User: What is the target here, and which part of it does the binder sit on? These are the sequences I have.
Target, possibly one domain of a longer protein: MKLRIEFIDESVLYTNEYITSTIRKYAFQWQTASDSWLVRWDNVPHFPKIASFPHHRHDYRTGQEVVTDSFDVVLIDVLIYIGDQLQKA
Starting binder, a nanobody: QVQLQESGGGLVQAGGSLRLSCAASGTILSIYNNGWYRQAPGKEREFVATITSGGIKIYADSVKGRFTISRDNAKNTVYLQMNSLKPEDTAVYYCAVSSRGLLLADGEVDYWGQGTQVTVSS

Computed backbone of the complex, before any changes:
Amino acid sequence: MKLRIEFIDESVLYTNEYITSTIRKYAFQWQTASDSWLVRWDNVPHFPKIASFPHHRHDYRTGQEVVTDSFDVVLIDVLIYIGDQLQKA
Amino acid sequence: QVQLQESGGGLVQAGGSLRLSCAASGTILSIYNNGWYRQAPGKEREFVATITSGGIKIYADSVKGRFTISRDNAKNTVYLQMNSLKPEDTAVYYCAVSSRGLLLADGEVDYWGQGTQVTVSS
Repeated sequence: MKLRIEFIDESVLYTNEYITSTIRKYAFQWQTASDSWLVRWDNVPHFPKIASFPHHRHDYRTGQEVVTDSFDVVLIDVLIYIGDQLQKA
Repeated sequence: QVQLQESGGGLVQAGGSLRLSCAASGTILSIYNNGWYRQAPGKEREFVATITSGGIKIYADSVKGRFTISRDNAKNTVYLQMNSLKPEDTAVYYCAVSSRGLLLADGEVDYWGQGTQVTVSS
């Protein structure tokens, strides 16, 4: 399932989920209205040393990429996170 | 009793625009999630767009950049502005309301409208 989600600050979340009986692959990409990357959650197995492997989170908001642990998030988890971030701004 | 009435459907040439309306009675739309589904002949009903009670807008990838959902709380009405219409947008469009979820699956729908036909000619 692919979605475009628009928040009240005009930022957007793009979703891509692929689910079979045996695998789930996901990417959630949060961006500004001008397509600058904010936060990405995905489970592409690029970071085998992260404790949450294959699940991880990219944060671009400080001007450089920071990759951290992330649990196996679903859409509602990501929406709650973004909603909390928008209330802080 | 909750009633949802769609309007604004019709026949339009490819590349054209339509605006669908869903007027509600018996409930207040702004405290729920509101959305649009569509069903083409021989296909299952599919998600098109949702506007949440908090104003978050969610679009299927197939309509992003072309369709805009909005709500007028004073009129208790939800709209779907459809631009750059394609023949594959031809369907019956249904207004939907949910207190339980984001309307991303039709099992989450509490109330359906009657449907309005949209036909896009090539």

Reply: The target is a TumE family protein from Spirosoma, part of a toxin-antitoxin system, in which a toxin is held in check by its partner. The site is mostly the target's first strand, Met1 to Phe7, with Ile8, Tyr14 and the helix residues Leu75 and Leu79 nearby. Residues are numbered sequentially along each chain. In the starting model, the binder's Lys57, Tyr59 and Asp61 form backbone-to-backbone hydrogen bonds with the target's Glu6, Arg4 and Lys2. Around them, the binder's Phe47, Ile58 and Leu104 rest against the target's Leu3, Ile58 also reaches Ile5, Ile56 covers Phe7, and Lys64 lies against Arg4. None of this is measured: a structure prediction model supplies the poses, and its scoring of the interface supplies every verdict on binding.

User: Step 1 combines Tyr59Glu+Leu102Tyr+Leu104Phe, one replacement in CDR2 and two in CDR3. What happens?

Reply: Predicted affinity is much lower, so the starting design remains the best design so far. Tyr59 had covered the target's Glu6, Leu104 had rested on Leu3, and Leu102 had lightly touched Leu79. The model places none of the three new side chains reliably. Glu59 would bring negative charge towards Glu6, a plausible problem, but the three replacements can't be separated here.

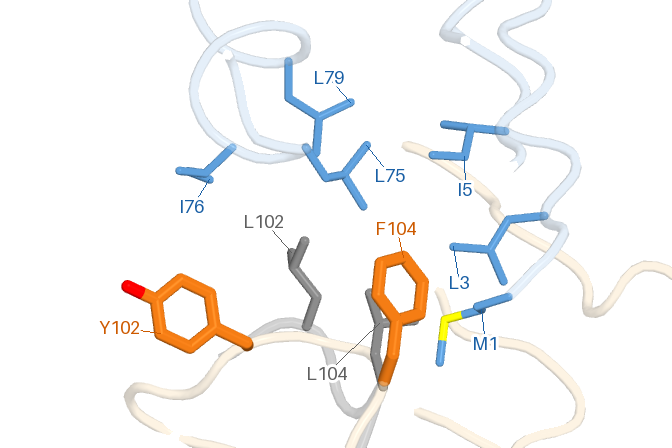
Leu102Tyr and Leu104Phe laid onto the earlier pose near the target's Leu3, Leu75 and Leu79, with old side chains gray, new ones orange and target residues blue. In every panel, a dashed line is a polar contact in that particular model; the text counts only contacts that most of the models share.

User: Step 2 is Gly55Val, at the tip of CDR2. Does a small greasy side chain help there?

Reply: No, predicted affinity is lower, and the starting design stays in place. Gly55 grazes the target's Glu6 and Ile8, and Val55 does the same, so the contacts don't explain the drop. One possibility is that the added bulk suits this tight spot poorly.

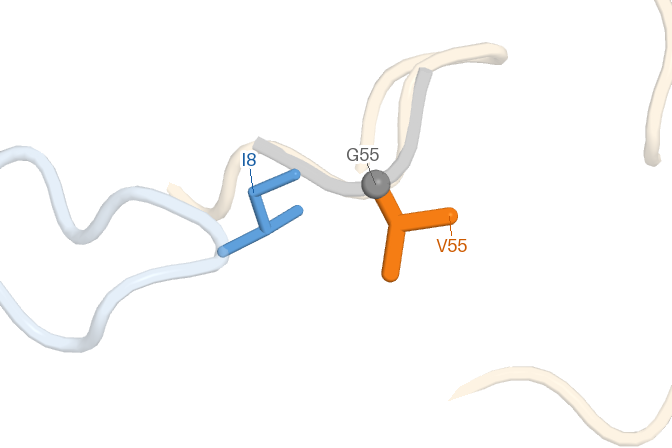
Gly55Val beside the target's Ile8.

User: Step 3 is Ile58Tyr, in the middle of the CDR2 strand. Could an aromatic ring do more than isoleucine?

Reply: The model says otherwise: predicted affinity is much lower, and Ile58 is kept. Ile58 sits against the target's Leu3 and Ile5, a greasy pairing. Tyr58 has no dependable placement, perhaps because the larger, more polar side chain fits poorly between those two residues.

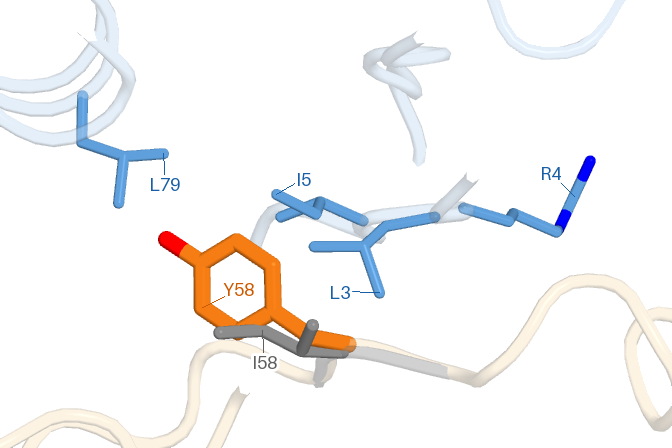
Ile58Tyr laid onto the earlier pose, near the target's Leu3, Arg4 and Ile5.

User: Step 4 is Lys57Tyr, one position earlier in CDR2. How does that fare?

Reply: It brings another large fall in predicted affinity, and the best design so far is unchanged. The backbone of Lys57 is hydrogen-bonded to the backbone of the target's Glu6, and that link is no longer reliably modelled with Tyr57. Lysine's positive charge may also suit the neighbourhood of Glu6, which tyrosine can't match.

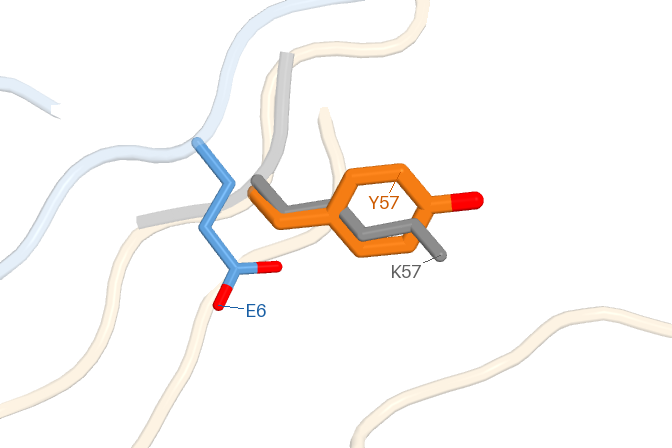
Lys57Tyr near the target's Glu6.

User: Step 5 is Ile31Arg, in CDR1. Does a charged residue work there?

Reply: Predicted affinity is higher, so Arg31 is carried forward in the new best design so far. Neither Ile31 nor Arg31 holds a steady contact with the target, so the contacts don't account for the gain. Arginine is at least a natural choice for a position exposed to water, where isoleucine is not.

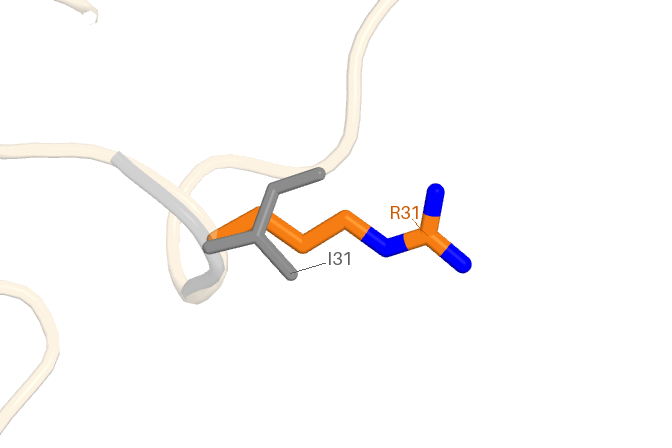
Ile31Arg in CDR1, with no target residue close enough to be drawn.

User: Step 6 is Tyr59His, now on the design with Arg31. Histidine also has a ring, so is it a fair substitute?

Reply: Not by this prediction: affinity comes out much lower, and Tyr59 stays. The backbone hydrogen bond to the target's Arg4 survives, but the side chain's contact with Glu6 disappears. Histidine's smaller ring probably covers less of the target.

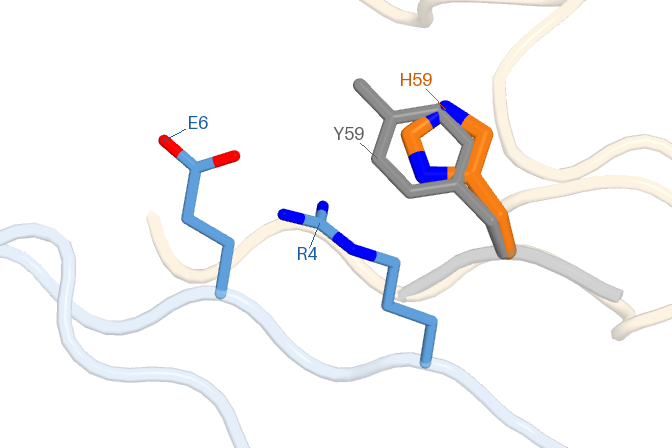
Tyr59His near the target's Arg4 and Glu6.

User: Step 7 is Leu102Gly, in CDR3. How much does that leucine matter?

Reply: A great deal, it seems, since predicted affinity is much lower without it. The best design so far keeps Leu102. Its contact with the target's Leu79 is only light, yet Gly102 has no settled position in the model. Glycine removes the greasy side chain and adds flexibility, either of which could unsettle the loop.

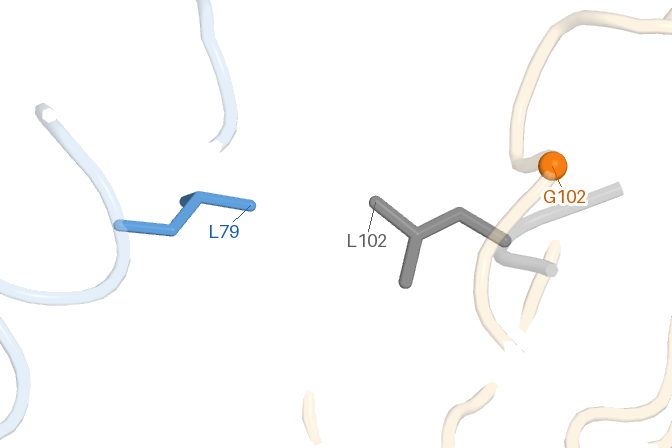
Leu102Gly laid onto the earlier pose, near the target's Leu79.

User: Step 8 is Leu104His, two positions further along CDR3. What does the model make of it?

Reply: Predicted affinity is much lower, and Leu104 is retained. Leucine rests on the target's Leu3, one greasy side chain against another, whereas His104 isn't placed with any certainty. A more polar ring is likely a poor partner for that surface.

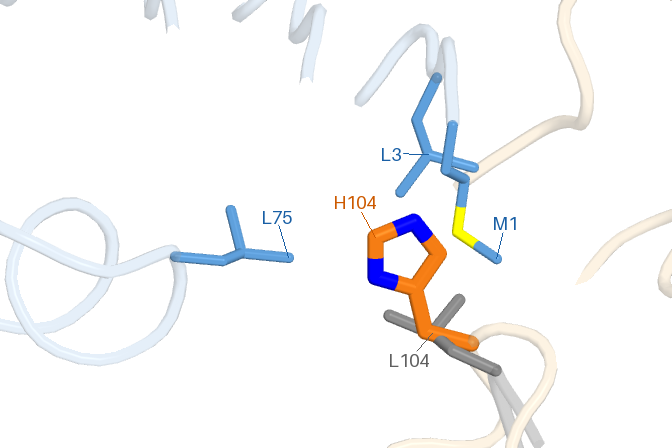
Leu104His laid onto the earlier pose, near the target's Met1, Leu3 and Leu75.

User: Step 9 combines Ser53Ile in CDR2 with Ala105Arg+Asp106Glu in CDR3. Where does that leave the design?

Reply: With higher predicted affinity, so all three replacements join Arg31 in the new best design so far. None of these positions touches the target steadily, before or after, so the contacts offer no reason. Nor can the gain be assigned to any one of the three.

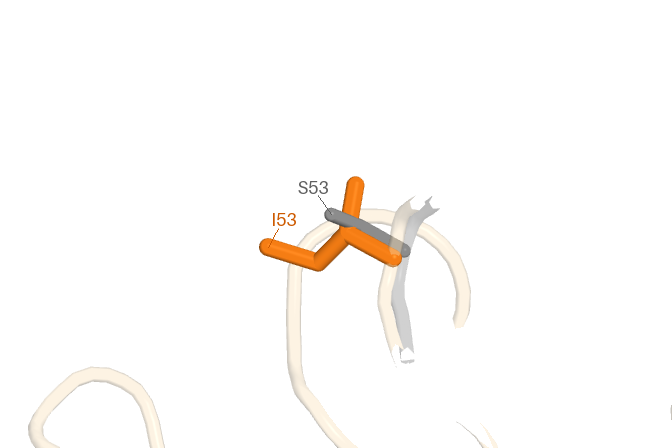
Ser53Ile in CDR2, with no target residue close enough to be drawn.

User: Step 10 puts Lys57Leu+Tyr59Leu+Leu102Phe onto that design. Does more greasy surface pay off?

Reply: No, predicted affinity is much lower, and the step 9 design stands. Lys57 and Tyr59 had paired by backbone with the target's Glu6 and Arg4, Tyr59 had also covered Glu6, and Leu102 had brushed Leu75 and Leu79. All of these contacts become unreliable. Leucine lacks both lysine's charge and tyrosine's polar ring, though the trio can't be untangled.

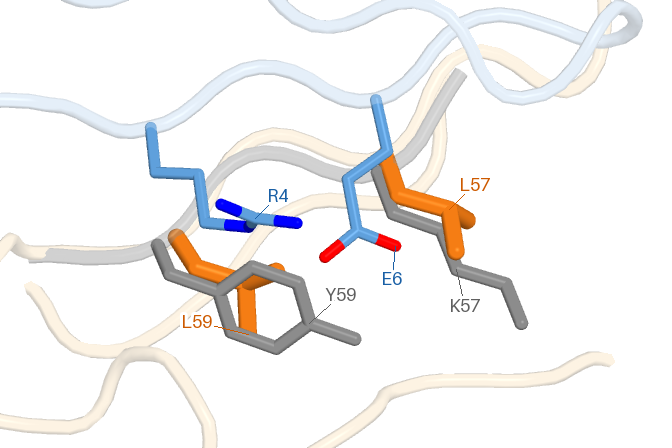
Lys57Leu and Tyr59Leu near the target's Arg4 and Glu6.

User: Step 11 is Ile58Glu. Can position 58 take a negative charge?

Reply: Apparently not, as predicted affinity is much lower and Ile58 remains. The isoleucine's contacts with the target's Leu3 and Ile5 give way to a glutamate the model can't place securely. Burying a charge against greasy residues is usually costly.

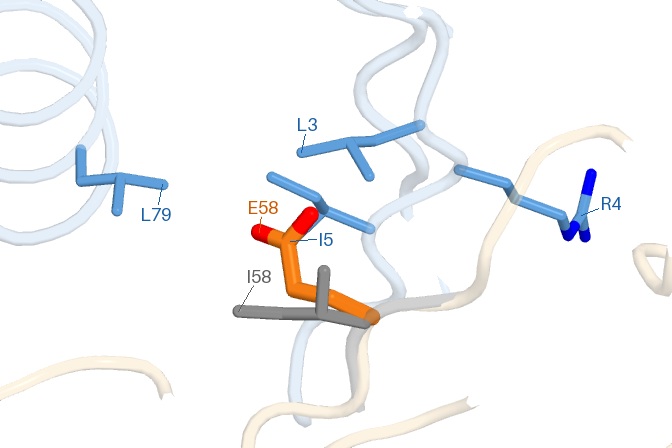
Ile58Glu laid onto the earlier pose, near the target's Leu3, Arg4 and Ile5.

User: Step 12 is Arg105Ser, which changes one of the residues brought in at step 9. Is that arginine needed?

Reply: The prediction barely distinguishes the two: affinity is about the same, and the best design so far keeps Arg105. Neither side chain has a steady contact with the target, which fits the lack of effect. Arg105 therefore doesn't look essential to this design.

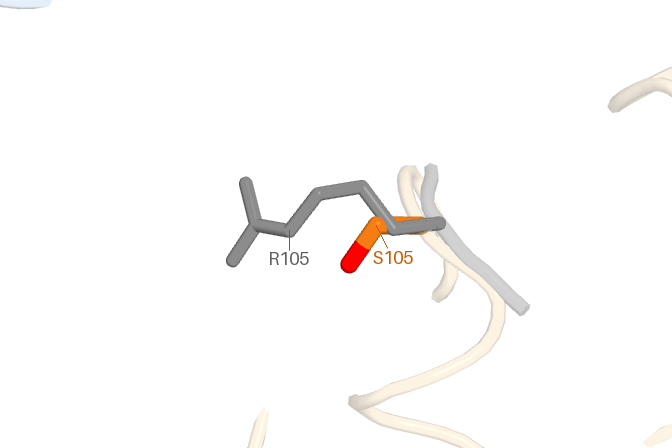
Arg105Ser in CDR3, with no target residue close enough to be drawn.

User: Step 13 combines Gly54Ala+Gly55Phe+Tyr59His, all in CDR2. What is the effect?

Reply: Predicted affinity is much lower, leaving the best design so far as it was. The glycines had grazed the target's Ile8, Gly55 had also grazed Glu6, and Tyr59 had held Arg4 and Glu6. None of the three new residues is modelled dependably. Tyr59His was already harmful alone at step 6, so the damage can't be pinned on the glycine positions.

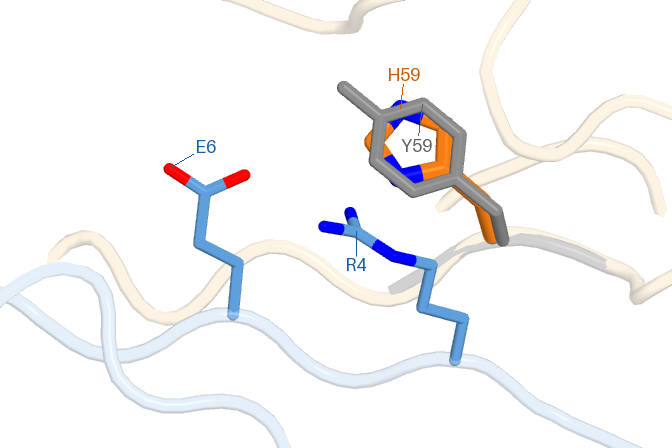
Tyr59His, from the triple replacement, near the target's Arg4 and Glu6.

User: Step 14 is Tyr59Gln. Would a polar, uncharged side chain do at position 59?

Reply: It wouldn't, on this evidence: predicted affinity is much lower, and Tyr59 is kept. Gln59 retains the backbone hydrogen bond to the target's Arg4 and lies against that residue, but no longer covers Glu6. The loss of the broad aromatic ring is a likely reason.

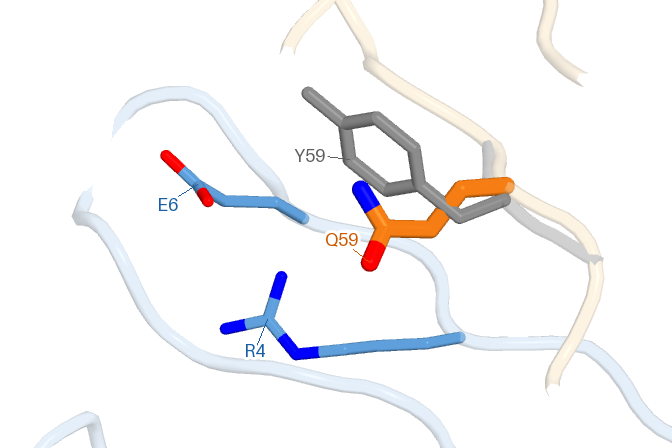
Tyr59Gln near the target's Arg4 and Glu6.

User: Step 15 is Leu104Phe, seen in step 1 but now alone. Does it hold up by itself?

Reply: Predicted affinity is again much lower, so Leu104 stays. Curiously, Phe104 still rests on the target's Leu3 and gains Leu75, so the contacts alone would not foretell this. The bulkier ring may fit at a cost elsewhere.

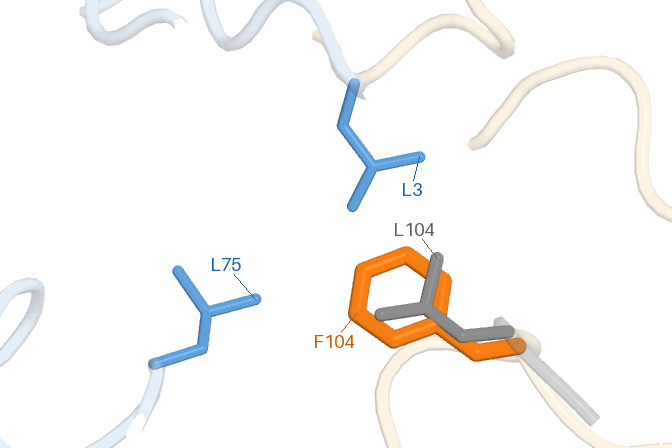
Leu104Phe near the target's Leu3 and Leu75.

User: Step 16 is Ile58Leu, a close relative of the original. Is it close enough?

Reply: Not quite: predicted affinity is lower, though the fall is less severe than with tyrosine or glutamate, and Ile58 remains. Leu58 still sits against the target's Ile5 but loses Leu3. Greasy character seems to help here, with isoleucine's shape the better match.

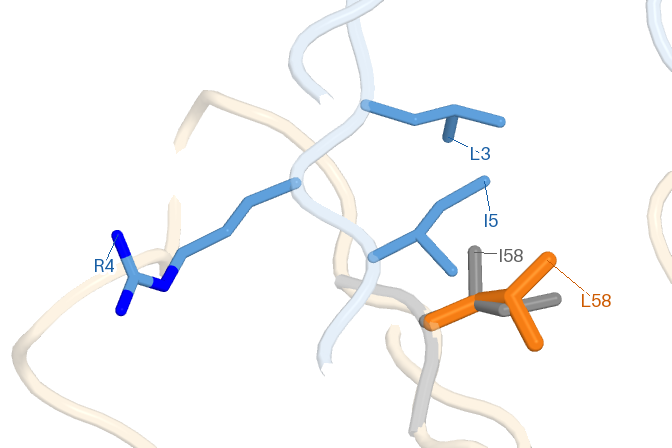
Ile58Leu near the target's Leu3, Arg4 and Ile5.

User: Step 17 is Leu104Ser. What if that side chain is small and polar?

Reply: Predicted affinity is much lower, and the best design so far still carries Leu104. The contact with the target's Leu3 is lost from the reliable part of the model. Serine is probably too small and too polar to replace it.

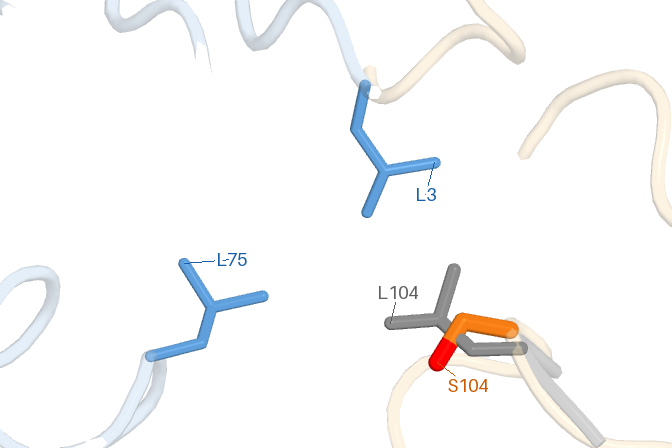
Leu104Ser near the target's Leu3 and Leu75.

User: Step 18 is Tyr59Ser. Is the backbone bond at position 59 enough without a large side chain?

Reply: It appears not to be, because predicted affinity is much lower, and Tyr59 stays. Ser59 keeps the backbone hydrogen bond to the target's Arg4, but the contact with Glu6 is gone. Serine is simply too short to offer tyrosine's surface.

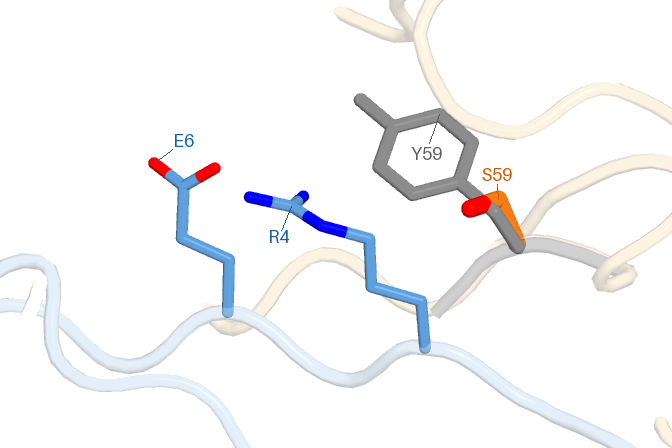
Tyr59Ser near the target's Arg4 and Glu6.

User: Step 19 is Ile56Lys, in CDR2. Does a positive charge suit that position?

Reply: It doesn't seem to, with predicted affinity much lower and Ile56 retained. Ile56 covers the target's Phe7, while Lys56 has no trustworthy placement. Swapping a greasy side chain for a charged one probably forfeits that contact.

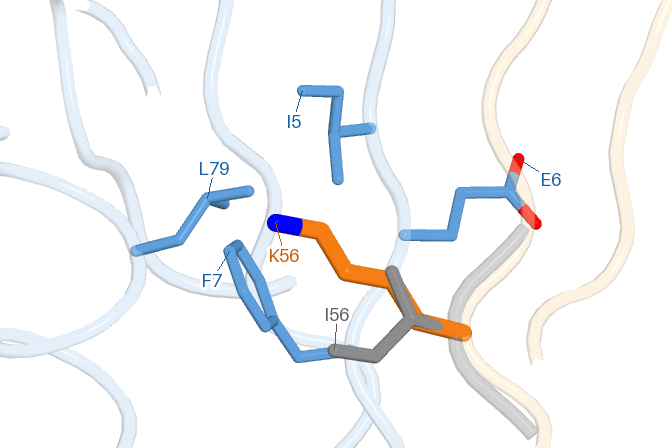
Ile56Lys laid onto the earlier pose, near the target's Ile5, Glu6 and Phe7.

User: Which design is best overall, and what does it look like?

Reply: It is the step 9 design, the start plus Ile31Arg, Ser53Ile, Ala105Arg and Asp106Glu. Its predicted affinity is much higher than the starting design's, while its modelled interface, held with moderate confidence, keeps the same main contacts.
Best design: QVQLQESGGGLVQAGGSLRLSCAASGTILSRYNNGWYRQAPGKEREFVATITIGGIKIYADSVKGRFTISRDNAKNTVYLQMNSLKPEDTAVYYCAVSSRGLLLREGEVDYWGQGTQVTVSS

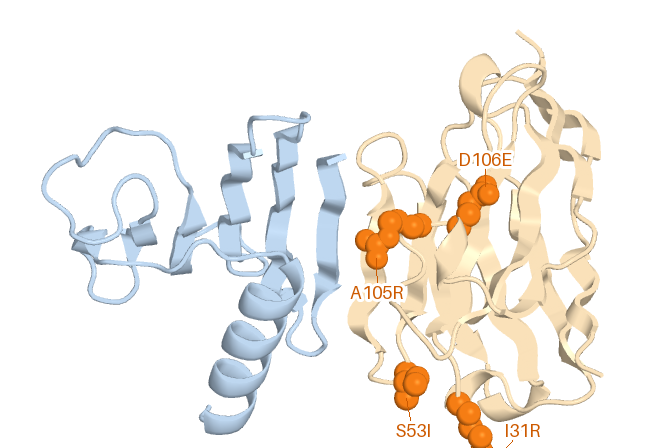
The whole final complex, with the target pale blue, the binder pale orange and the side chains that differ from the start as orange spheres.

User: So what does this target want from a binder?

Reply: The predictions favor a CDR2 strand that pairs by backbone with the target's first strand, with the right side chains along it. Position 59 wants tyrosine: histidine, glutamine and serine each fail alone even though the backbone bond persists. Position 58 wants a greasy side chain, isoleucine ahead of leucine, and neither tyrosine nor glutamate. Position 56 favors greasy isoleucine over lysine against Phe7. Lysine is the safer choice at 57, where tyrosine does badly alone and leucine was tried only in company.

In CDR3, leucine is favored at 104 over phenylalanine, histidine and serine. Leucine also beats glycine at 102, while the aromatic replacements there were never tested alone. Gly55 is better left without valine's bulk. Away from the contacts, arginine at 31 is predicted to help, as is the step 9 trio taken together, for reasons the contacts don't show. What to avoid is charge or polarity against the greasy patch of Leu3, Ile5 and Phe7, and the assumption that a kept or added contact means tighter predicted binding.